# Changing a minibinder against ribosomal protein bL9

The target was bL9, a protein of the large ribosomal subunit, here from Actinomycetota. Its binding site combined strands and loops bearing both hydrophobic and polar groups with a helix where small alanines lay among longer, often charged side chains.

Target sequence: MKLILIEDVTGLGLRGESVEVKDGYANNFLIPKGLAVKSTKGKAREAGQLAREKMAKADRELKRAEESAQEISGRTFEVTAKTGEEGRLFGTITAKDIAVLLEKELKMQVDRKKIHLDEHIKSAGFHEARIKLHPQVEAIIHLKVLPE

Starting binder, 73 residues: GMSEETRRQFEANMRMARRVVRLVFPEEKQEEITRESADLILSMLRNGIDQEEALGIAVLDILRKAEKYEASQ

The two are predicted to dock like this:
Amino acid sequence: MKLILIEDVTGLGLRGESVEVKDGYANNFLIPKGLAVKSTKGKAREAGQLAREKMAKADRELKRAEESAQEISGRTFEVTAKTGEEGRLFGTITAKDIAVLLEKELKMQVDRKKIHLDEHIKSAGFHEARIKLHPQVEAIIHLKVLPE
Amino acid sequence: GMSEETRRQFEANMRMARRVVRLVFPEEKQEEITRESADLILSMLRNGIDQEEALGIAVLDILRKAEKYEASQ
């Protein structure tokens, strides 16, 4: 099987080189690991069609993320929490809690790993959260944490 | 030493590759991924891989990298 290397492979060749290997090595290791792709005349046509499909999907996702960011960026959301001494929260408000809040208030599903806080929210008052809606789109929201 | 034909093919492929990178990577990653794509495309062209095949492979590589980057965030 003729392949084109995507990465350098010790004992085989350098990135961008055409190599010929046994079908088993290609199909069970090199291709699944992303180290090489099959070299055929139809490869550009197949890749072009796949790329167009992925680009169209990526365009829709980017546009949706931009619309969501524009809707929420700069908004303030009120959250009540139990407090103890000196306005310290009995627990903390986490990225998970913010994800639940966004889903409840705006019907917006956000992976909590995409929500960033400078520090864990441990006190009442105003806080900021940054939400990465897309690799190219980020929104900033404000939280007003009120004692119960 | 890059031939005029290879330079023309490289520049044409890079115009498309930059568009794909811009669509699927955040601005801070775009220069890095574009540079990696340029190295790959140039190597393939210099090894006699035809222009359209080289572009197709580079685009697939960009998309695969974008999926891995997204999963790691």
């Amino acid at each position: 099987m003729k392949l084109i290397l995507i990465e350098d492979v010790t004992g085989l060749g350098l990135r961008g080189e055409s190599v010929e290997v046994k079908d088993g090595y290609a199909n069970n290791f090199l291709i699944p690991k992303g180290l090489a792709v099959k070299s055929t005349k139809g490869k550009a046509r197949e890749a072009g069609q796949l790329a167009r499909e992925k680009m169209a999907k990526a365009d829709r996702e980017l546009k949706r993320a931009e619309e969501s960011a524009q809707e929420i960026s700069g908004r303030t959301f009120e959250v009540t929490a139990k407090t103890g001494e000196e306005g310290r929260l009995f627990g903390t408000i986490t990225a998970k809690d913010i994800a639940v809040l966004l889903e409840k208030e705006l019907k917006m599903q956000v992976d909590r790993k995409k929500i960033h806080l400078d520090e864990h929210i441990k006190s009442a008052g105003f806080h900021e959260a940054r939400i990465k809606l897309h690799p190219q789109v980020e929104a900033i929201i404000h939280l007003k944490v009120l004692p119960e | 030493g890059m031939s005029e034909e290879t330079r023309r093919q490289f520049e044409a492929n890079m115009r498309m590759a930059r568009r794909v990178v811009r669509l699927v990577f955040p601005e801070e990653k775009q220069e890095e991924i574009t540079r990696e794509s340029a190295d790959l495309i140039l190597s393939m062209l210099r090894n006699g891989i035809d222009q359209e095949e080289a572009l197709g492979i580079a685009v697939l590589d960009i998309l695969r990298k974008a999926e891995k980057y997204e999963a790691s965030q």

All structures and binding effects described here were model predictions, and experiments might show something different.

At the start, binder helix 2 rested L40 against target I6 and R15, and M44 against target I4 and G16. From helix 3, binder I57 met target I4 and V37, while binder V59, L60 and L63 lay along the target helix. Helix 1 contributed L23, which touched target M55. Each step modified the parent sequence, meaning the best design up to that point.

## Step 1: L40A and L63M

With L40A and L63M, the modelled interaction got weaker, and the parent sequence stayed. Binder L40 had covered target I6 and R15, and binder L63 had leaned on target K54. The variant could not be placed reliably. Alanine probably left too little side chain to cover the patch, though the methionine may also have contributed.

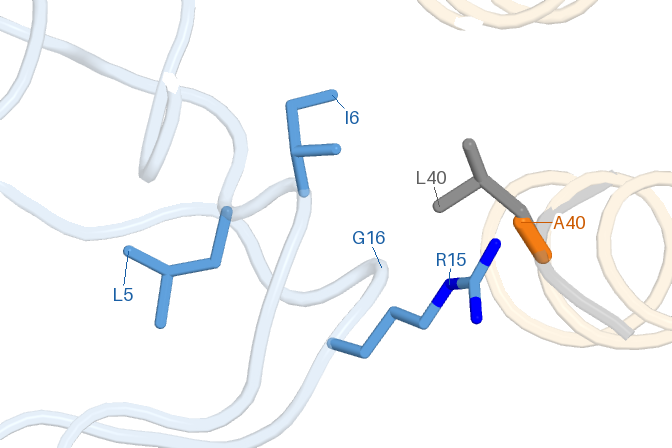
L40A, overlaid on the parent's pose near target I6 and R15, with the old side chain gray, the new one orange and target residues blue. Dashes in these pictures mark polar contacts in a single prediction; the discussion ignores those that don't recur across predictions.

## Step 2: L40E and M44T

Pairing L40E with M44T made the modelled interface deteriorate, so neither was kept. The original side chains had formed a hydrophobic cover over target I4, I6, R15 and G16. Glutamate might seem a natural partner for arginine, but no dependable pose emerged. Putting a charge and a short polar group over this patch plausibly sacrificed too much nonpolar contact.

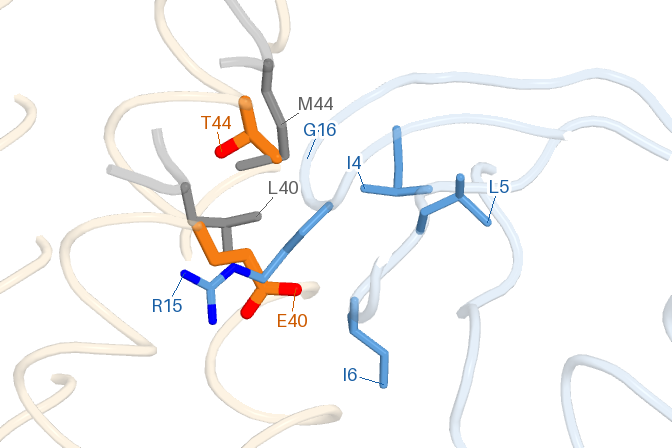
L40E and M44T beside target I4, I6, R15 and G16.

## Step 3: R22Y and G56I

After R22Y and G56I, the modelled interaction became much stronger, and the variant became the parent sequence. Binder G56 had only grazed target A47, whereas isoleucine settled against A47 and G48. Such small target residues leave room for a bulky partner, and replacing glycine can also steady a helix.

Binder R22 had scarcely reached target Q136; tyrosine lay against target L62 and Q136, with a backbone hydrogen bond to the latter. Elsewhere, binder E53 gained a hydrogen bond to target T40, binder L23 traded target M55 for D59, and binder L60 left target A47. Either change could have driven the gain.

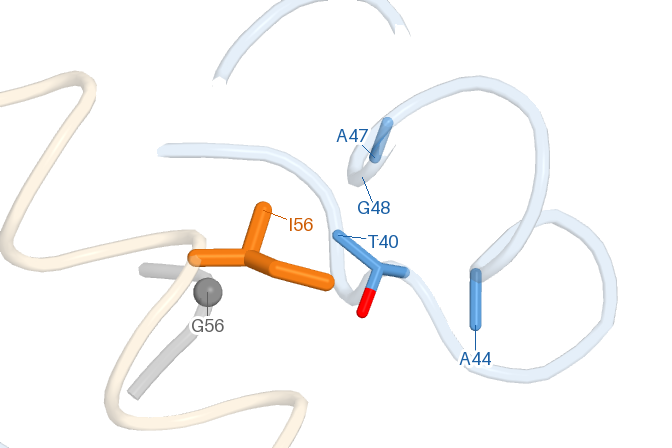
G56I with target T40, A44, A47 and G48.

## Step 4: I57M and E67L

I57M and E67L weakened the modelled interaction sharply and were discarded. In the parent, binder I57 fitted against target I4 and V37, and binder E67 formed a salt bridge with target K54. Leucine cannot make that bridge, and flexible methionine may have suited the strands less well than branched isoleucine. The variant's own contacts remained uncertain.

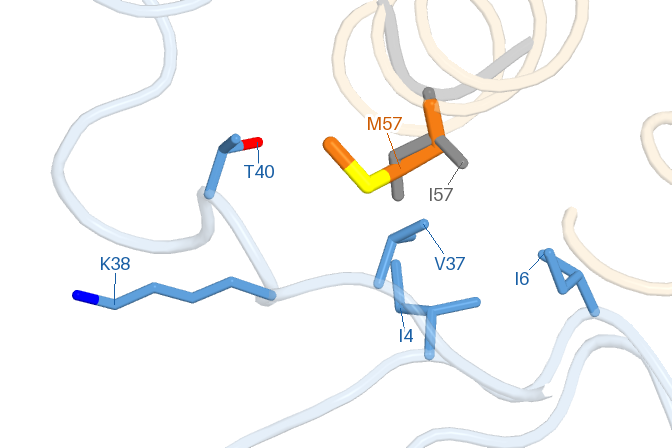
I57M near target I4, I6 and V37.

## Step 5: L23I, L40A and E53Y

The combination of L23I, L40A and E53Y caused a large deterioration in the modelled interface and was dropped. Binder L23 had touched target D59 and L62, binder L40 had covered target I6 and R15, and binder E53 had hydrogen-bonded to target S39 and T40. Contacts on all three binder helices were at stake, and without a trustworthy pose the cause could not be narrowed down.

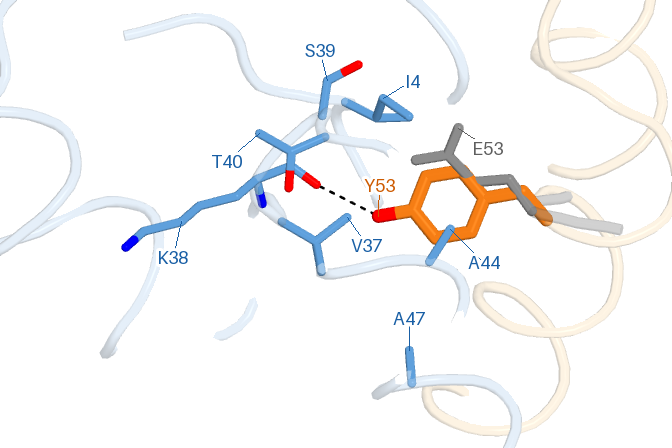
E53Y among target I4, S39, T40 and A44.

## Step 6: E53D and I57V

With E53D and I57V, the modelled interaction was far weaker, leaving the parent in place. Each side chain lost just one carbon. Binder V57 still met target I4 and V37, but binder D53 merely brushed target A44, and the hydrogen bonds to target S39 and T40 disappeared. This suggested that glutamate's reach mattered beyond its charge, although the valine was not tested separately.

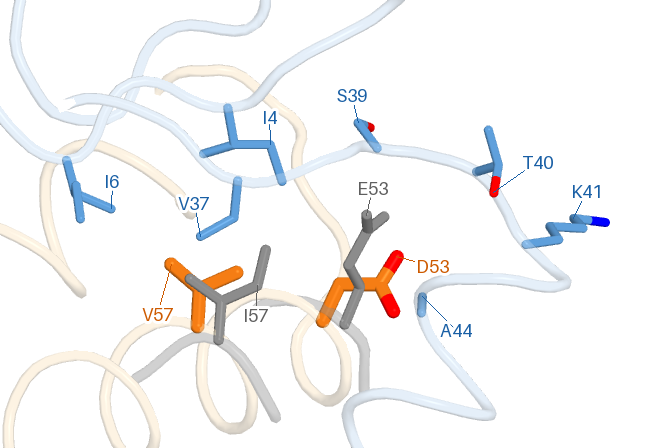
E53D and I57V facing target I4, V37, S39 and T40.

## Step 7: R19N and L23N

Introducing R19N and L23N weakened the modelled interaction, and both were set aside. Binder position 19 lost its salt bridge to target D59. Binder L23 had rested on target D59 and L62 and made a backbone hydrogen bond to target H134; asparagine only skimmed all three. The short, neutral amides apparently replaced neither arginine's charge nor leucine's hydrophobic surface.

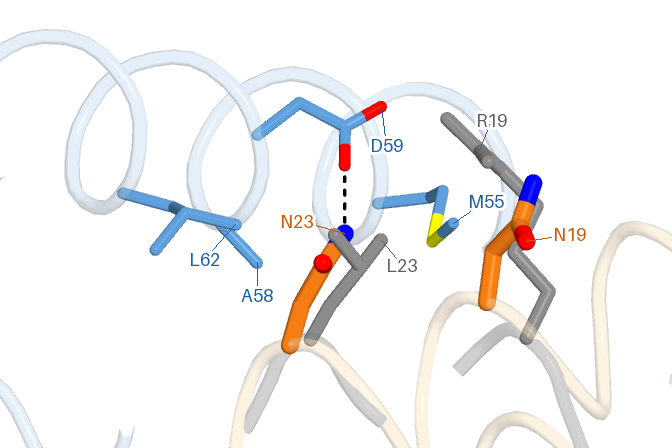
L23N and R19N alongside target M55, A58, D59 and L62.

## Step 8: F25I, E36Y and E70D

When F25I, E36Y and E70D were combined, the modelled interface deteriorated, so the parent stood. Binder Y36 gained packing against target I6, E7 and R15, and binder position 25 remained marginal. However, binder D70 lost glutamate's salt bridge to target K114, and binder P26 came away from target P135. These losses may have outweighed the tyrosine's added contacts.

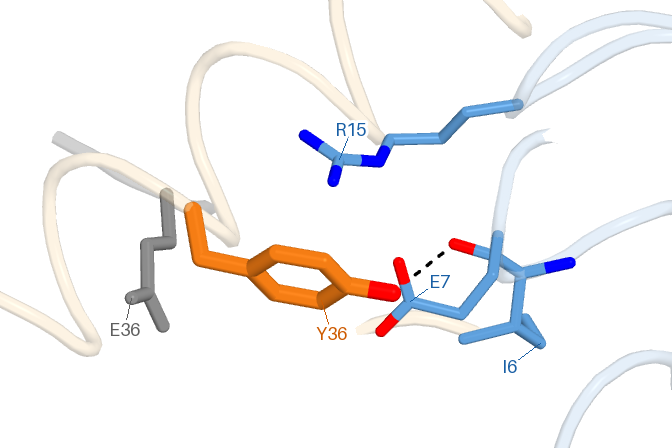
E36Y next to target I6, E7 and R15.

## Step 9: L23R, E53N and I57M

L23R, E53N and I57M gave a much weaker modelled interaction and were not retained. No reliable arrangement was found, so only the parent offered clues. Arginine put a charge where binder L23 had met target L62, asparagine shortened the side chain reaching target S39 and T40, and methionine reshaped the partner of target I4 and V37. Any of these could have been costly.

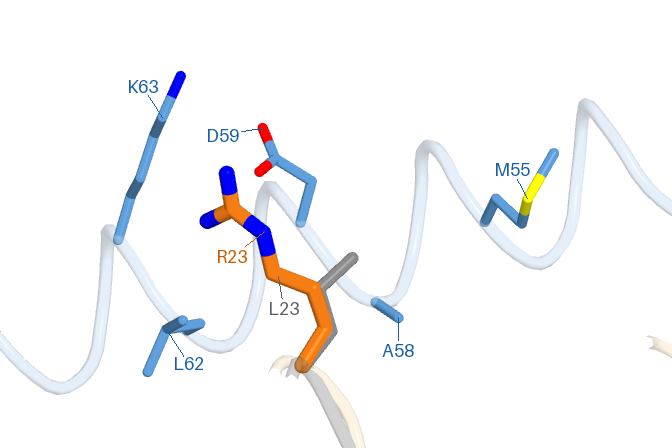
L23R, overlaid on the parent's pose, near target M55, D59 and L62.

## Step 10: V20A, Y22R and L63F

With V20A, Y22R and L63F, the modelled interface improved greatly, and all three were carried forward. Binder L63 had contacted target K54, while phenylalanine spread across K54, M55 and A58. An aromatic ring offers a broad surface to methionine and to the hydrocarbon stem of lysine.

Binder A20 kept its contact with target M55, which binder R19 and L23 now joined as binder M16 withdrew. The smaller alanine may have made room for this rearrangement. Restoring binder R22 gave up tyrosine's packing but preserved the backbone hydrogen bond to target Q136, so the tyrosine appeared dispensable in this setting.

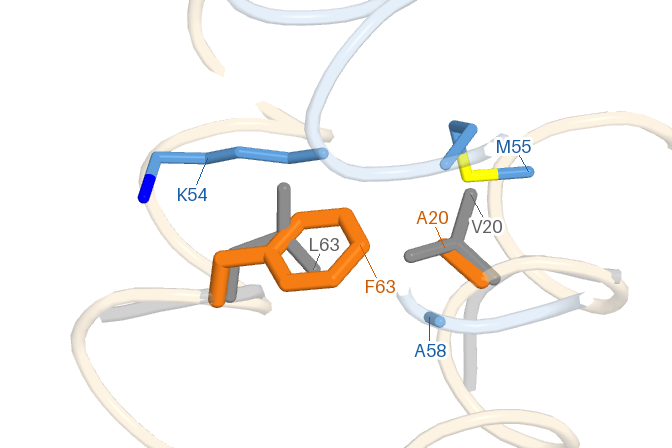
L63F and V20A with target K54, M55 and A58.

## Step 11: R22S, L40V and I49D

Following R22S, L40V and I49D, the modelled interface deteriorated severely, and the variant was rejected. Binder S22 retained the backbone bond to target Q136. Binder V40, however, no longer covered target I6 and R15, and binder D49 lost isoleucine's contact with target I4. Reduced hydrophobic coverage seemed the likeliest explanation.

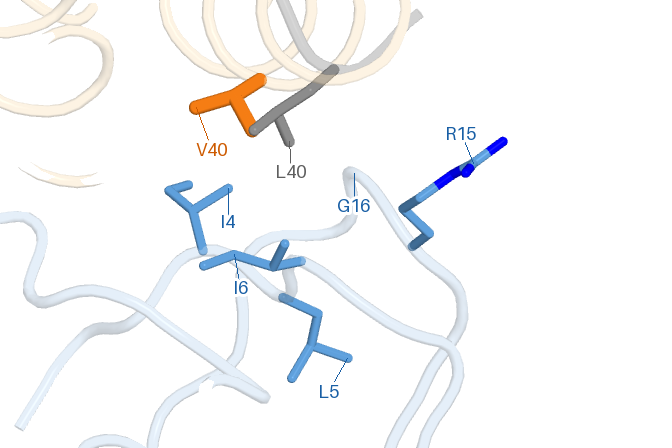
L40V near target I4, I6, R15 and G16.

## Step 12: Q30L, D39N and L40F

Q30L, D39N and L40F strengthened the modelled interaction, giving a new parent sequence. Binder F40 kept leucine's contacts with target I6 and R15 and extended to G16, where the absence of a side chain can let a ring approach closely. Binder positions 30 and 39 made little contact before or after.

Binder D61 also gained a salt bridge to target R15, and the backbone bond to target Q136 passed from binder R22 to F25. The ring was a plausible contributor, but its effect was not isolated.

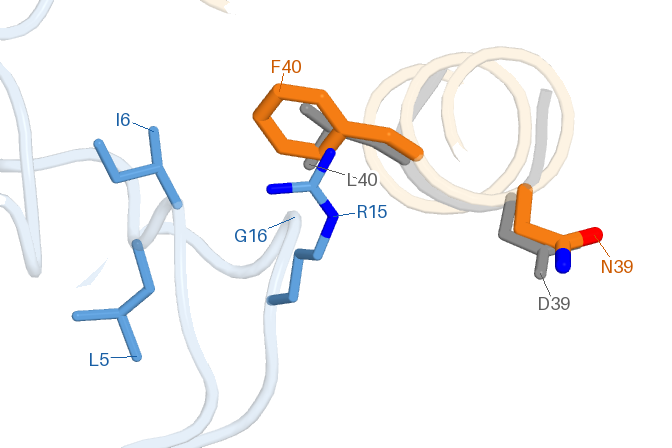
L40F and D39N beside target L5, I6, R15 and G16.

## Step 13: L30I, I49V and L60V

The changes L30I, I49V and L60V left the modelled interaction weaker and went no further. Binder I30 stayed peripheral, and binder V49 still reached target I4. Binder L60 had nestled among target L50, A51 and K54, whereas valine made no lasting contact, probably because it was too short. The salt bridge from binder E67 to target K54 also disappeared.

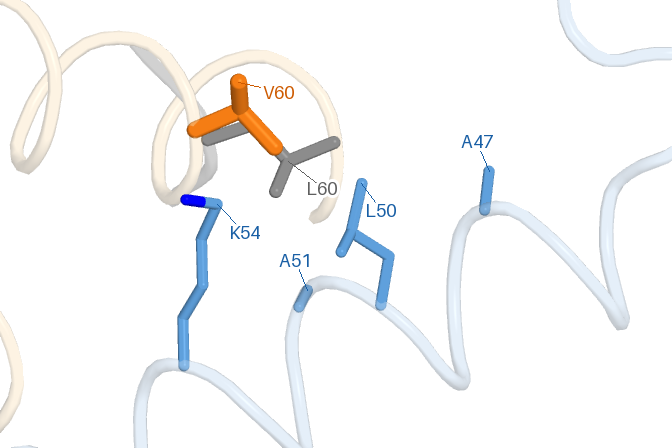
L60V opposite target A47, L50, A51 and K54.

## Step 14: E27P, F40Y and E70D

With E27P, F40Y and E70D, the modelled interface deteriorated, and the parent was kept. Binder Y40 preserved the ring's contacts and added a hydrogen bond to the backbone of target L5, while binder P27 moved against target Q136. Binder D70 lost the bridge to target K114, as in step 8. That repetition cast suspicion on aspartate, though burying a hydroxyl or introducing proline might also have carried a cost.

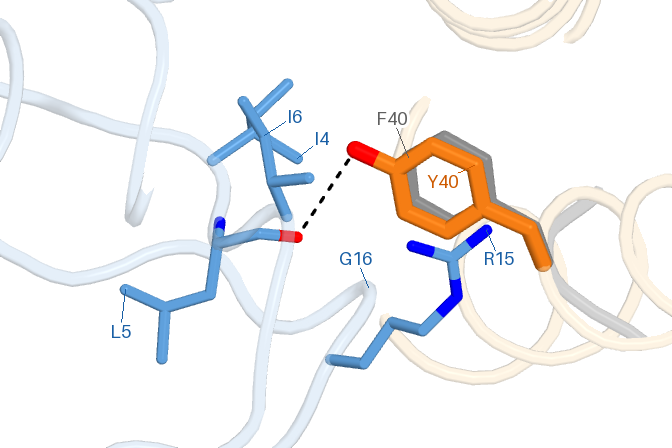
F40Y with target L5, I6, R15 and G16.

## Step 15: P26T and L60K

P26T together with L60K made the modelled interaction far weaker, and neither was adopted. Binder P26 had lain against target P135, and binder L60 against target L50, A51 and K54. The variant had no well-defined placement. Lysine may have been unfavorable in a largely nonpolar spot beside another lysine, and losing proline may have loosened the binder's loop.

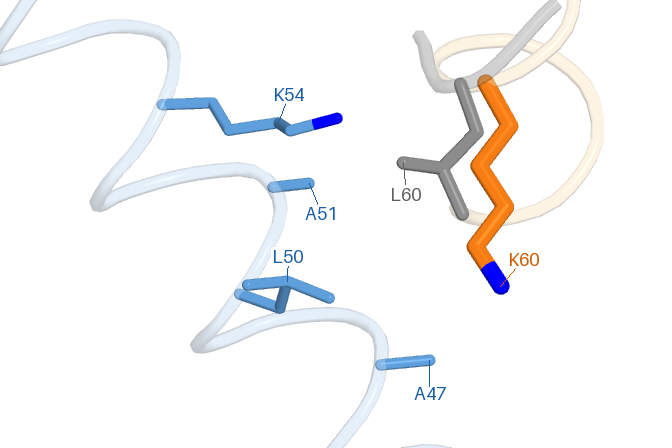
L60K near target L50, A51 and K54.

## Step 16: F25V, N47L and L60Y

On adding F25V, N47L and L60Y, the modelled interface deteriorated greatly, so the parent remained. Binder F25 had made a backbone hydrogen bond to target Q136, and binder N47 had touched target E17. Tyrosine may have been too bulky for the space binder L60 occupied, and leucine less suited to the acidic target E17, but the pose was too uncertain to tell.

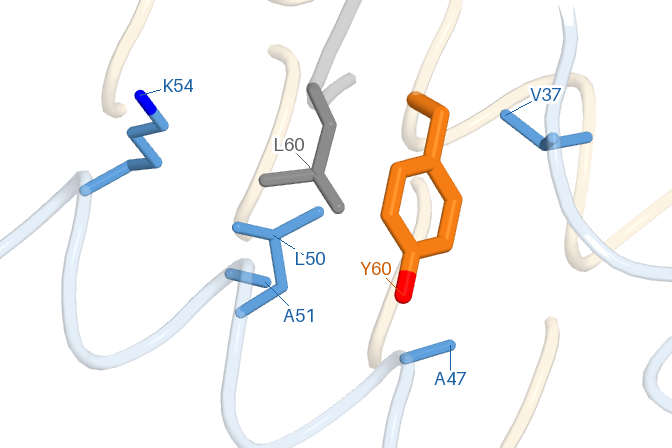
L60Y among target V37, A47, L50, A51 and K54.

## The resulting design

The best design came from step 12, and its modelled interaction was much stronger than the starting binder's. It carried V20A, Q30L, D39N, L40F, G56I and L63F, with position 22 back at arginine, and its interface was predicted with confidence.

Final binder: GMSEETRRQFEANMRMARRAVRLVFPEEKLEEITRESANFILSMLRNGIDQEEALIIAVLDIFRKAEKYEASQ

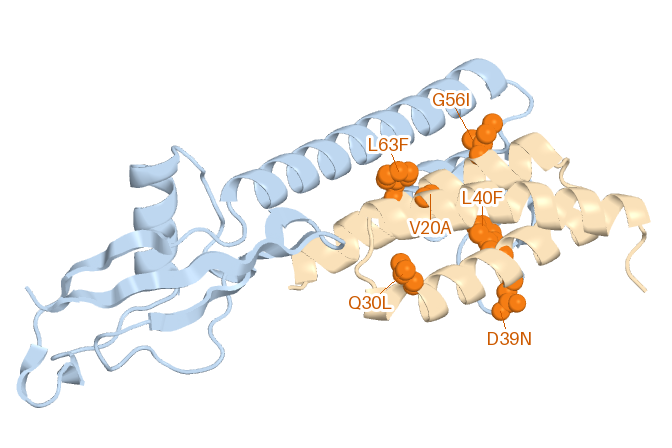
The whole final complex, with the target pale blue, the binder pale orange and side chains that differ from the start as orange spheres.

## What this target wants from a binder

The predictions favored well-fitted hydrophobic side chains on two surfaces. Over the target's strands and adjoining loop, binder F40, M44, I49 and I57 covered target I4, I6, R15, G16 and V37. Along the target helix, binder I56 met the small A47 and G48, binder L60 fitted beside target A51, and binder F63, L23 and A20 gathered around target M55.

Among polar contacts, the predictions favored long side chains: binder E53 for target S39 and T40, and salt bridges from binder R19, E67 and E70 to target D59, K54 and K114, respectively.

Because the changes came in groups, the warnings for individual binder positions remained inferences. The predictions disfavored small or acidic residues at 40, shortened glutamates at 53 and 70, polar replacements at 23 and 49, methionine at 57, and valine, lysine or tyrosine at 60. Overall, they favored extending nonpolar coverage while preserving the reach of these hydrogen bonds and salt bridges.